# Designing a minibinder against a bacterial GNAT family acetyltransferase

The target was a bacterial acetyltransferase of the GNAT family.

Target sequence: MNCEVNQTDTIWYSDNPNDMQLAVIHGYLTRSYWALGISDSLVEQSLKHSLCFGAFIGQQQIAFARVISDFSTFAYLADVFVLEGYRGLGISKQLIANILRHKNLQGLRRFMLCTSDAHGLYQQFGFTQAEQPQNLMALHRTTIYS

Starting binder sequence: MRKLLLEPKLKEIVKNASGREIDISDDDILSYKETDKGATYLFKDSNGNYVEISLEDDIVNIFTFRELLLNQ

Predicted complex (target, then binder):
């Protein structure tokens, strides 16, 4: 009936696309405040065009992040989450550490993100508020998934 | 030809963490480095990807690259 939980104390991290579990990633993102209602097909497309990072216990994905980049000048960090039952274990910190040391993400002029509630996490890695935030412009379609 | 004594350990590490068998019969380990917290292995998998596995204390980190971007 239920699987044995003999892998519950081993966390491993991977950026291999074959390790990403669309059902887990979509299931979280579609209920998140920033991507509420996103379809599984849109999530799948975004993964194909991003460098994706995951955290896992055994064969269960428990955390995710993705990076949009040209691998030479710019990167954007998106969709960082840890499943609620696995928070407080340093998983987000390890994900960010892995992202920032990734060989294809070195030497970038700018590495950006948006966060409403995790400023302290990113500050540990040297992220700061943008120096001139009035220079950032966006076209934001807030109801596109409705 | 020298057999790398590290292959069985690398397969065990990946199997224990992820449950996956890595197919290393098509690849050689390209480098191995001991670090303060463990070790780093670099190899080319059967799909032609470069894979770096970093062991840091009890943490297993898997990095996959289509090519090595070593330009400075």
């Amino acid at each position: 009936m239920n699987c044995e939980v003999n892998q519950t104390d081993t966390i491993w991290y991977s950026d291999n696309p074959n390790d990403m579990q669309l059902a887990v990633i979509h299931g979280y993102l579609t209920r998140s405040y920033w991507a509420l209602g996103i379809s599984d097909s849109l999530v799948e497309q975004s993964l194909k065009h991003s460098l994706c990072f995951g955290a896992f216990i055994g064969q269960q994905q428990i955390a995710f992040a993705r990076v949009i980049s040209d691998f030479s000048t710019f990167a954007y960090l998106a969709d960082v989450f840890v499943l609620e039952g696995y928070r407080g274990l340093g998983i987000s910190k390890q994900l960010i550490a892995n992202i920032l040391r990734h060989k294809n993400l070195q030497g970038l002029r700018r590495f950006m993100l948006c966060t409403s509630d995790a400023h302290g996490l990113y500050q540990q890695f040297g992220f700061t508020q943008a120096e001139q935030p009035q220079n950032l412009m966006a076209l934001h379609r807030t109801t596109i998934y409705s | 030809m020298r057999k790398l004594l590290l292959e069985p350990k690398l397969k065990e590490i990946v199997k224990n963490a992820s449950g996956r068998e890595i197919d290393i019969s098509d690849d050689d380990i390209l480098s191995y480095k001991e670090t303060d917290k463990g070790a780093t292995y670099l190899f080319k998998d059967s799909n032609g990807n470069y894979v770096e596995i970093s062991l840091e204390d009890d943490i297993v980190n898997i990095f996959t690259f289509r090519e090595l971007l070593l330009n400075q």

Every structure and outcome here came from computational prediction, and none from an assay.

## Design 1: I62H

Replacing I62, in the binder's fourth strand, with histidine was predicted to be severely damaging. The isoleucine had rested against target W12 and S14 while its backbone paired with Y13 and D15, joining the two proteins strand to strand. The variant could not be placed reliably on the target, which suggested that a polar ring was a poor substitute for branched hydrocarbon beside the tryptophan.

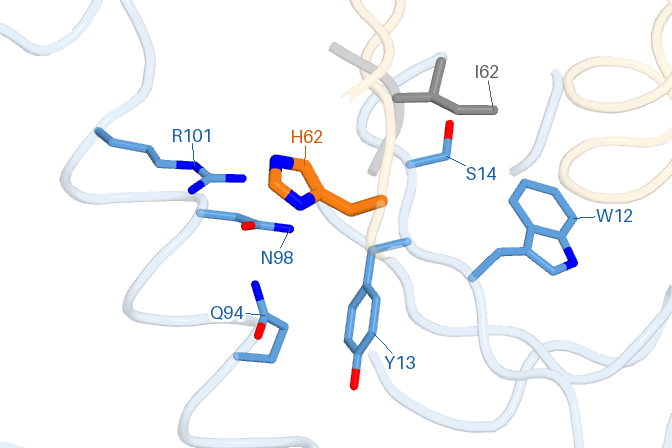
I62H overlaid on the parent's pose near target W12, Y13 and S14, with the old side chain gray, the new one orange and target residues blue. Throughout, dashed lines are the polar contacts of just the one model drawn; the text counts only contacts that most of the models share.

## Design 2: A17L and E56W

Together, A17L in the first helix and E56W in the third strand were expected to reduce affinity. The leucine kept alanine's contacts with target W12 and added T10 and Q59, but the tryptophan only grazed target R101, where glutamate had formed a salt bridge. The binder shifted, and although its E52 now paired with R101, its fourth strand lost packing against target S14, Q94 and N98. Either added bulk or the missing charge could have been responsible.

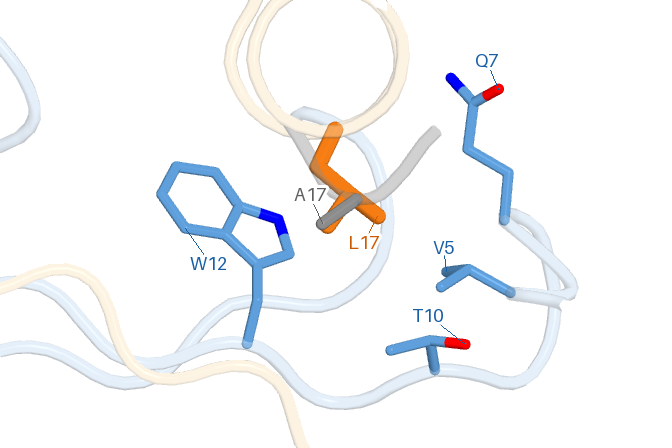
A17L beside target Q7, T10 and W12.

## Design 3: S18L, E52H and L69A

The predicted effect of S18L, E52H and L69A was strongly negative. In the parent, helical S18 lay against target W12, E52 in the third strand formed a salt bridge with K103, and loop residue L69 brushed N104. Histidine would have removed that charge pair, but no dependable arrangement emerged, and the three replacements could not be judged separately.

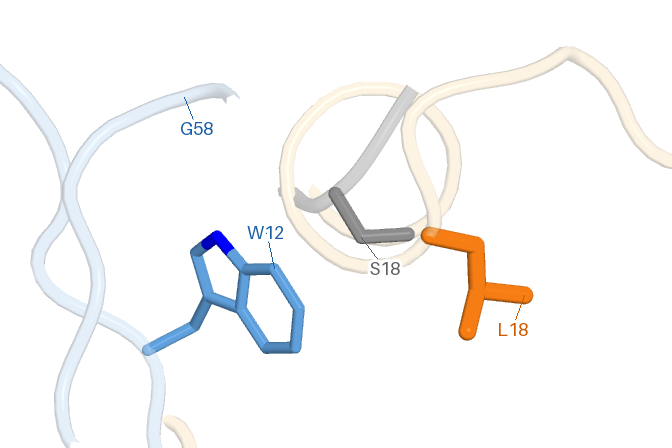
S18L with target W12 and G58.

## Design 4: F65S

F65S, in the fourth strand, was predicted to destabilize the complex. The phenyl ring had covered target H102 and K103, whereas serine hydrogen-bonded to D15 and H102. The binder moved, losing its E52 salt bridge to target K103 and packing against S14 and N98. The new polar bonds apparently could not make up for a broad ring surface.

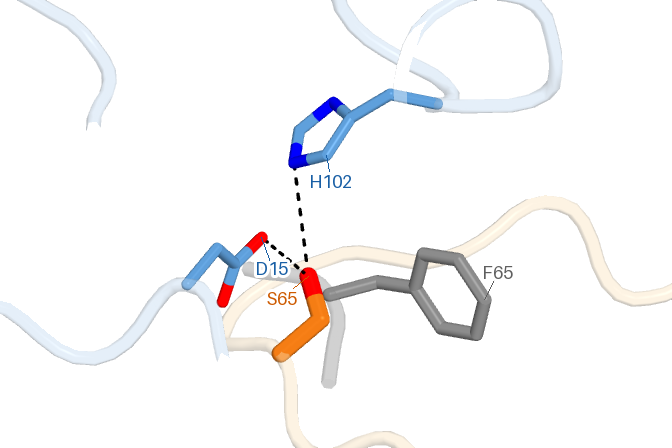
F65S near target D15 and H102, with the old binder overlaid on the new pose.

## Design 5: E56I, F63E and T64M

Combining E56I, F63E and T64M was expected to reduce affinity sharply. Binder E56 had paired with target R101, while in the fourth strand F63 lay against N98, R101 and H102, and T64 met D15 and N16. The model found no convincing complex. Losing a salt bridge, an aromatic ring and a strand-favoring threonine at once left several plausible causes.

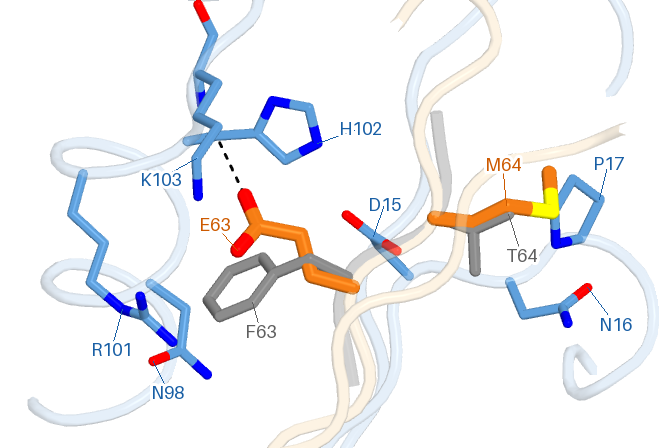
F63E and T64M among target D15, N16, N98, R101 and H102.

## Design 6: E52D and I62K

E52D with I62K was predicted to be highly damaging. Aspartate shortened the acid that had reached target K103, and lysine put a charge where isoleucine had met target W12 and S14. The binder's placement was again uncertain. This fitted a preference for nonpolar packing at position 62, although E52D may have contributed.

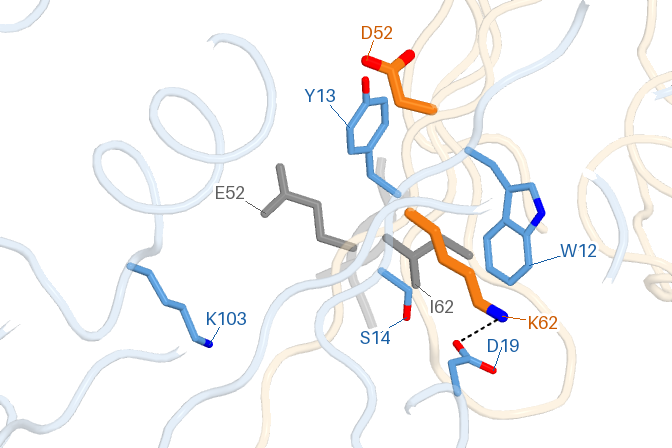
I62K and E52D with target W12, S14 and K103.

## Design 7: V60L

For V60L, the predicted effect was negative. This fourth-strand residue kept its backbone bond to target Y13, and the longer side chain reached W12. Further along the strand, however, binder N61, I62 and F63 lost packing against target N98, S14 and R101, respectively. Accommodating leucine may have disturbed its neighbors' fit.

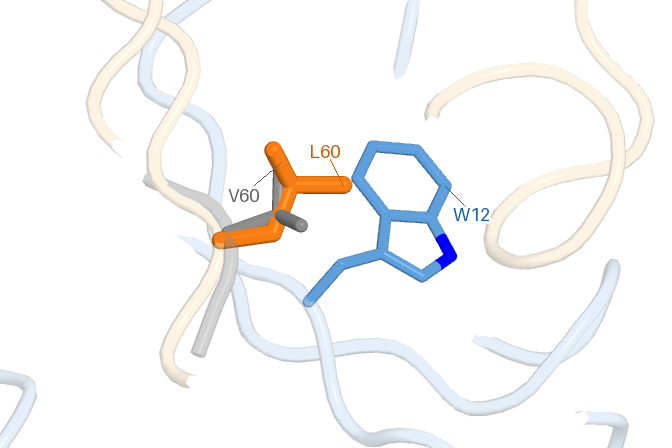
V60L next to target W12.

## Design 8: S18K and F65Y

S18K and F65Y together were expected to enhance affinity, and this design became the parent. Lysine kept serine's contact with target W12 and added a salt bridge to D19, a natural arrangement for a long hydrocarbon stem with a charged tip. Tyrosine preserved the ring packing on target H102 and K103, while binder I59 lost contact with target Q94. The salt bridge was an attractive explanation, but neither replacement was tested alone.

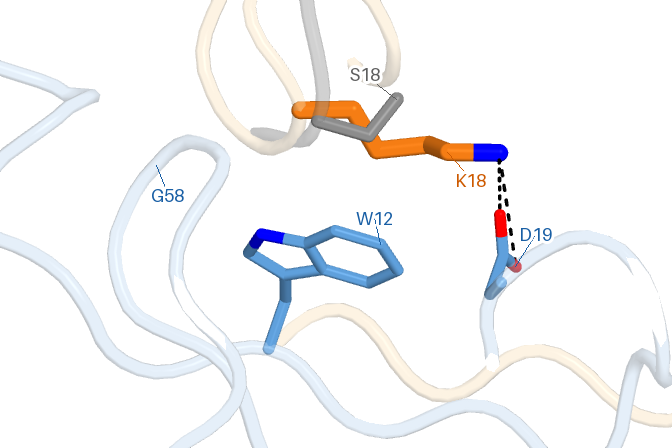
S18K with target W12, D19 and G58.

## Design 9: F63S

F63S was predicted to destabilize the complex substantially. Phenylalanine had lain against N98 and R101 on the target's helix, while serine made only a glancing contact with D15. Binder I59 and V60 gained packing on target Q94 and W12, but this seemingly did little to offset the missing ring.

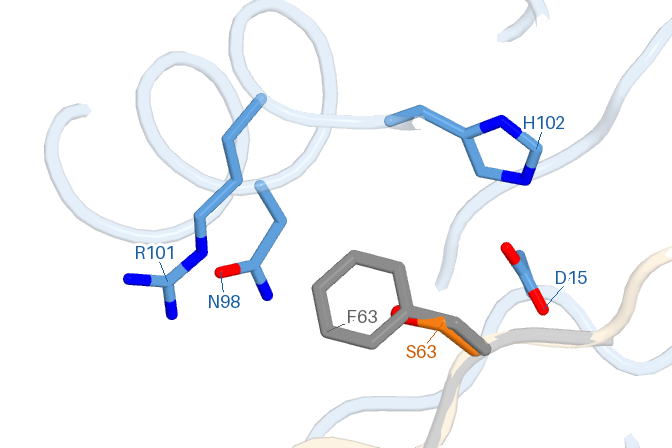
F63S amid target D15, N98, R101 and H102.

## Design 10: P8E, S54I and L70E

The combination of P8E, S54I and L70E was predicted to be advantageous, and all three were carried forward. Position 8 in the first helix and position 70 in the terminal loop had no persistent target contacts before or after. In the third strand, isoleucine only skimmed target R101, as serine had. The contacts did not explain the gain, though glutamate generally suits helices better than proline, and isoleucine favors strands.

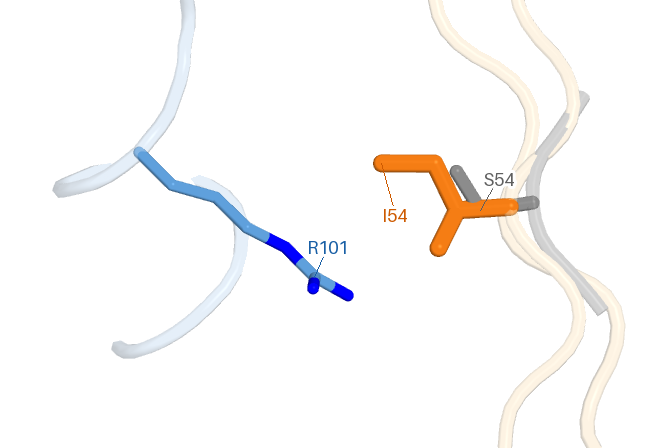
S54I beside target R101.

## Design 11: F63Y

Adding a hydroxyl through F63Y was expected to reduce affinity. Where phenylalanine had packed against target N98 and R101, tyrosine touched D15, N98 and H102 and hydrogen-bonded to R101 and the N98 backbone. Meanwhile binder N61 lost its hydrogen bond to target Q94 and its packing on N98. Satisfying the hydroxyl may have cost the neighboring interactions more than it returned.

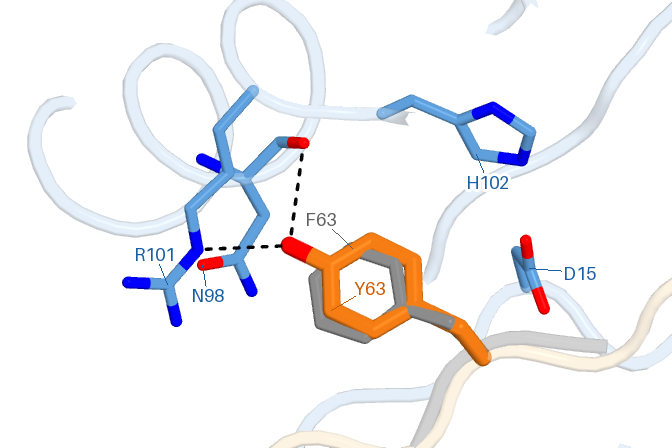
F63Y with target D15, N98, R101 and H102.

## Design 12: K18R

K18R was predicted to stabilize the complex and was kept in the new parent. Like lysine, arginine lay against target W12 and formed a salt bridge with D19, although binder A17 lost its backbone bond to W12. The unchanged partners left the reason open. Arginine's flat guanidinium group may simply have suited a site offering both an aromatic ring and a carboxylate.

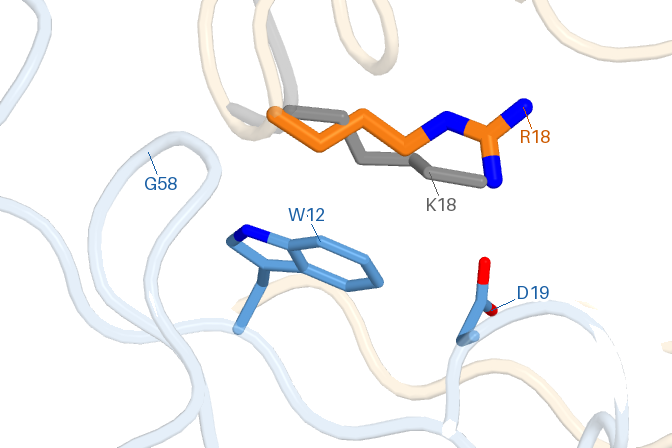
K18R near target W12, D19 and G58.

## Design 13: F63L

F63L was predicted to be tolerated, with essentially no change, so the parent kept phenylalanine. Leucine packed on target H102 instead of N98 and R101. Binder T64 traded a hydrogen bond to target N16 for one to H102, and binder Y65 lost a bond it had been making to the target's K103 backbone. Set beside serine and tyrosine, this suggested that position 63 needed nonpolar bulk more than aromaticity.

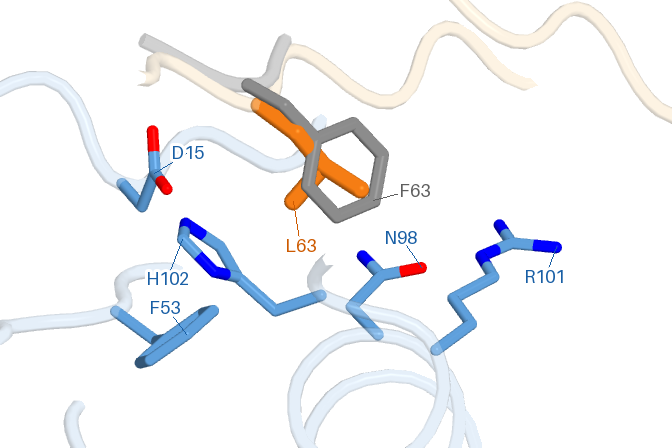
F63L among target F53, N98, R101 and H102.

## Design 14: N16H, I59Y and F63R

A large negative effect was predicted for N16H, I59Y and F63R. The binder's helical N16 had lacked a lasting contact, I59 in the fourth strand had touched target Y13, and F63 had covered N98 and R101. No trustworthy model of the complex resulted. Arginine might have been repelled by target R101, but the other replacements could also have mattered.

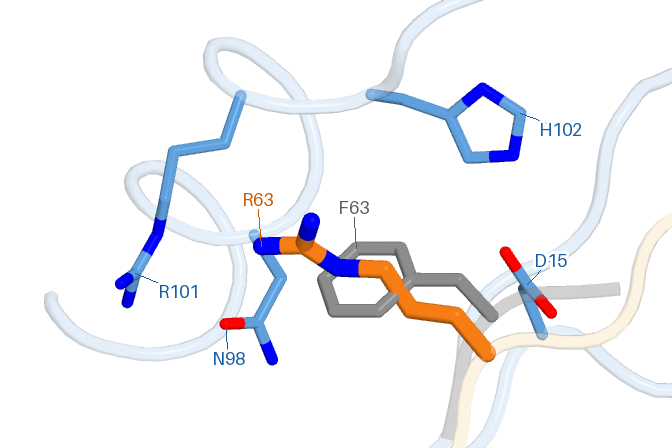
F63R with target D15, N98, R101 and H102.

## Design 15: R18K and E67D

R18K paired with E67D was expected to reduce affinity. Lysine retained the contacts with target W12 and D19, and loop position 67 had no steady partner with either acid. Binder A17 regained its bond to target W12, while Y65 lost its bond to the K103 backbone. The result agreed with the earlier preference for arginine, without clearing E67D.

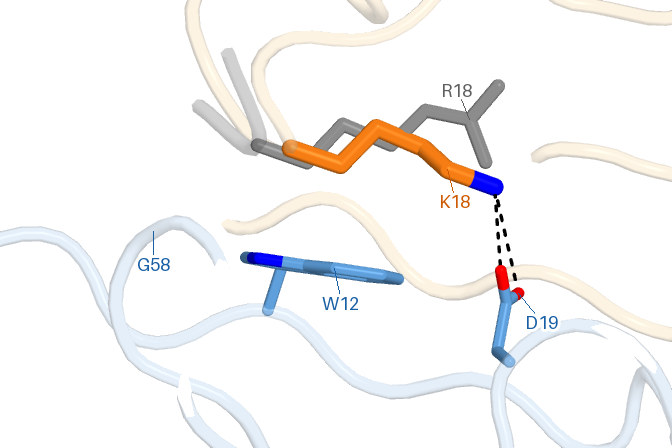
R18K alongside target W12, D19 and G58.

## Design 16: F63S

Tried on the current parent, F63S was again predicted to be very damaging. Serine gave up the packing on target N98 and R101 and scarcely reached D15. Binder T64 also lost packing on target N16, and Y65 its bond to the K103 backbone, suggesting that the ring helped seat the rest of the strand.

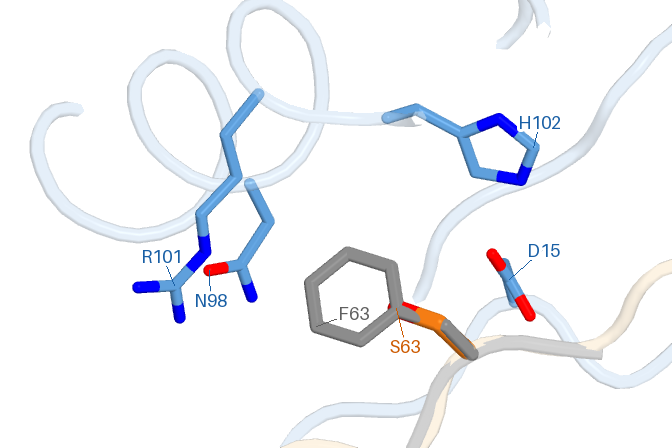
F63S in the vicinity of target D15, N98, R101 and H102.

## Design 17: F63Y, Y65T and E67S

F63Y, Y65T and E67S were together predicted to destabilize the complex markedly. Y63 again hydrogen-bonded to target N98 and R101, and binder N61 again lost contacts with Q94 and N98. Y65 had spanned target H102, K103 and N104, but threonine touched only K103, without the backbone bond. Position 67 still had no stable contact. The loss exceeded that from F63Y alone on an earlier parent, plausibly because of the missing ring at 65.

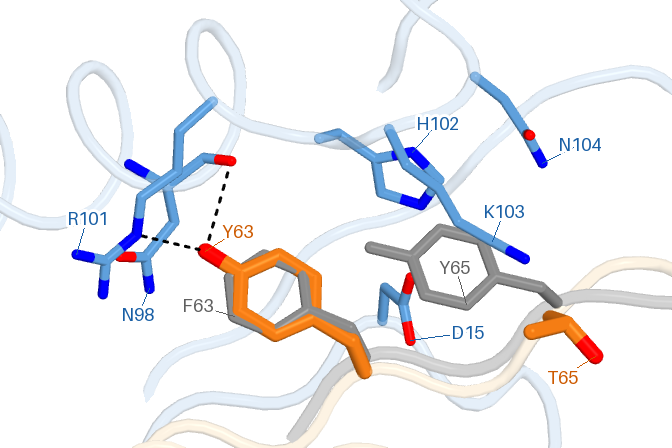
F63Y and Y65T with target N98, R101, H102, K103 and N104.

## Design 18: R18V and I54D

The predicted effect of R18V with I54D was negative. Valine still touched target W12 and its backbone bonded to Q59, but the D19 salt bridge disappeared. I54 had by now settled against target R101, whereas aspartate made no sustained contact despite its complementary charge. Binder E56 lost its salt bridge to R101, and E52 switched from target K103 to R101. Either replacement might have caused the decline.

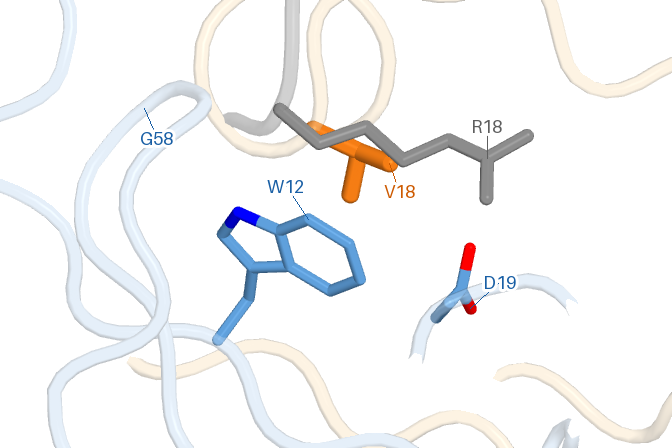
R18V beside target W12, D19 and G58.

## The final design and the target's preferences

Design 12 was the best overall, carrying P8E, S18R, S54I, F65Y and L70E. Its interface was modelled with confidence, and its predicted affinity was far above that of the start.

Final binder sequence: MRKLLLEEKLKEIVKNARGREIDISDDDILSYKETDKGATYLFKDSNGNYVEIILEDDIVNIFTYRELLENQ

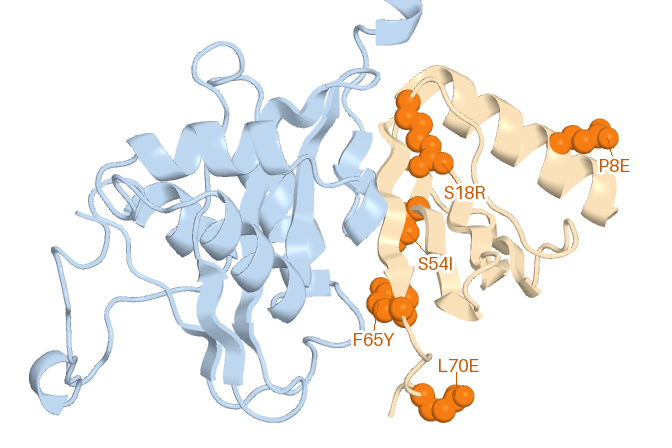
The final complex, with the target pale blue, the binder pale orange and side chains that differ from the start as orange spheres.

The predictions favored a binder strand paired through V60, I62 and T64 with target Y13 and D15, with N61 hydrogen-bonding to Q94 and N98. Along that strand they preferred valine to leucine at 60, isoleucine at 62 against target W12, phenylalanine or leucine at 63 by N98, R101 and H102, and an aromatic ring at 65 over H102 and K103.

Around this core, they favored arginine at binder position 18, spanning target W12 and D19. The best design also kept E52 and E56 opposite target K103 and R101, with I54 against R101, though these positions were only changed in combination. The predictions argued against polar or charged residues at 62 and 63, small residues at 65, and extra contacts gained at the expense of the strand's existing fit.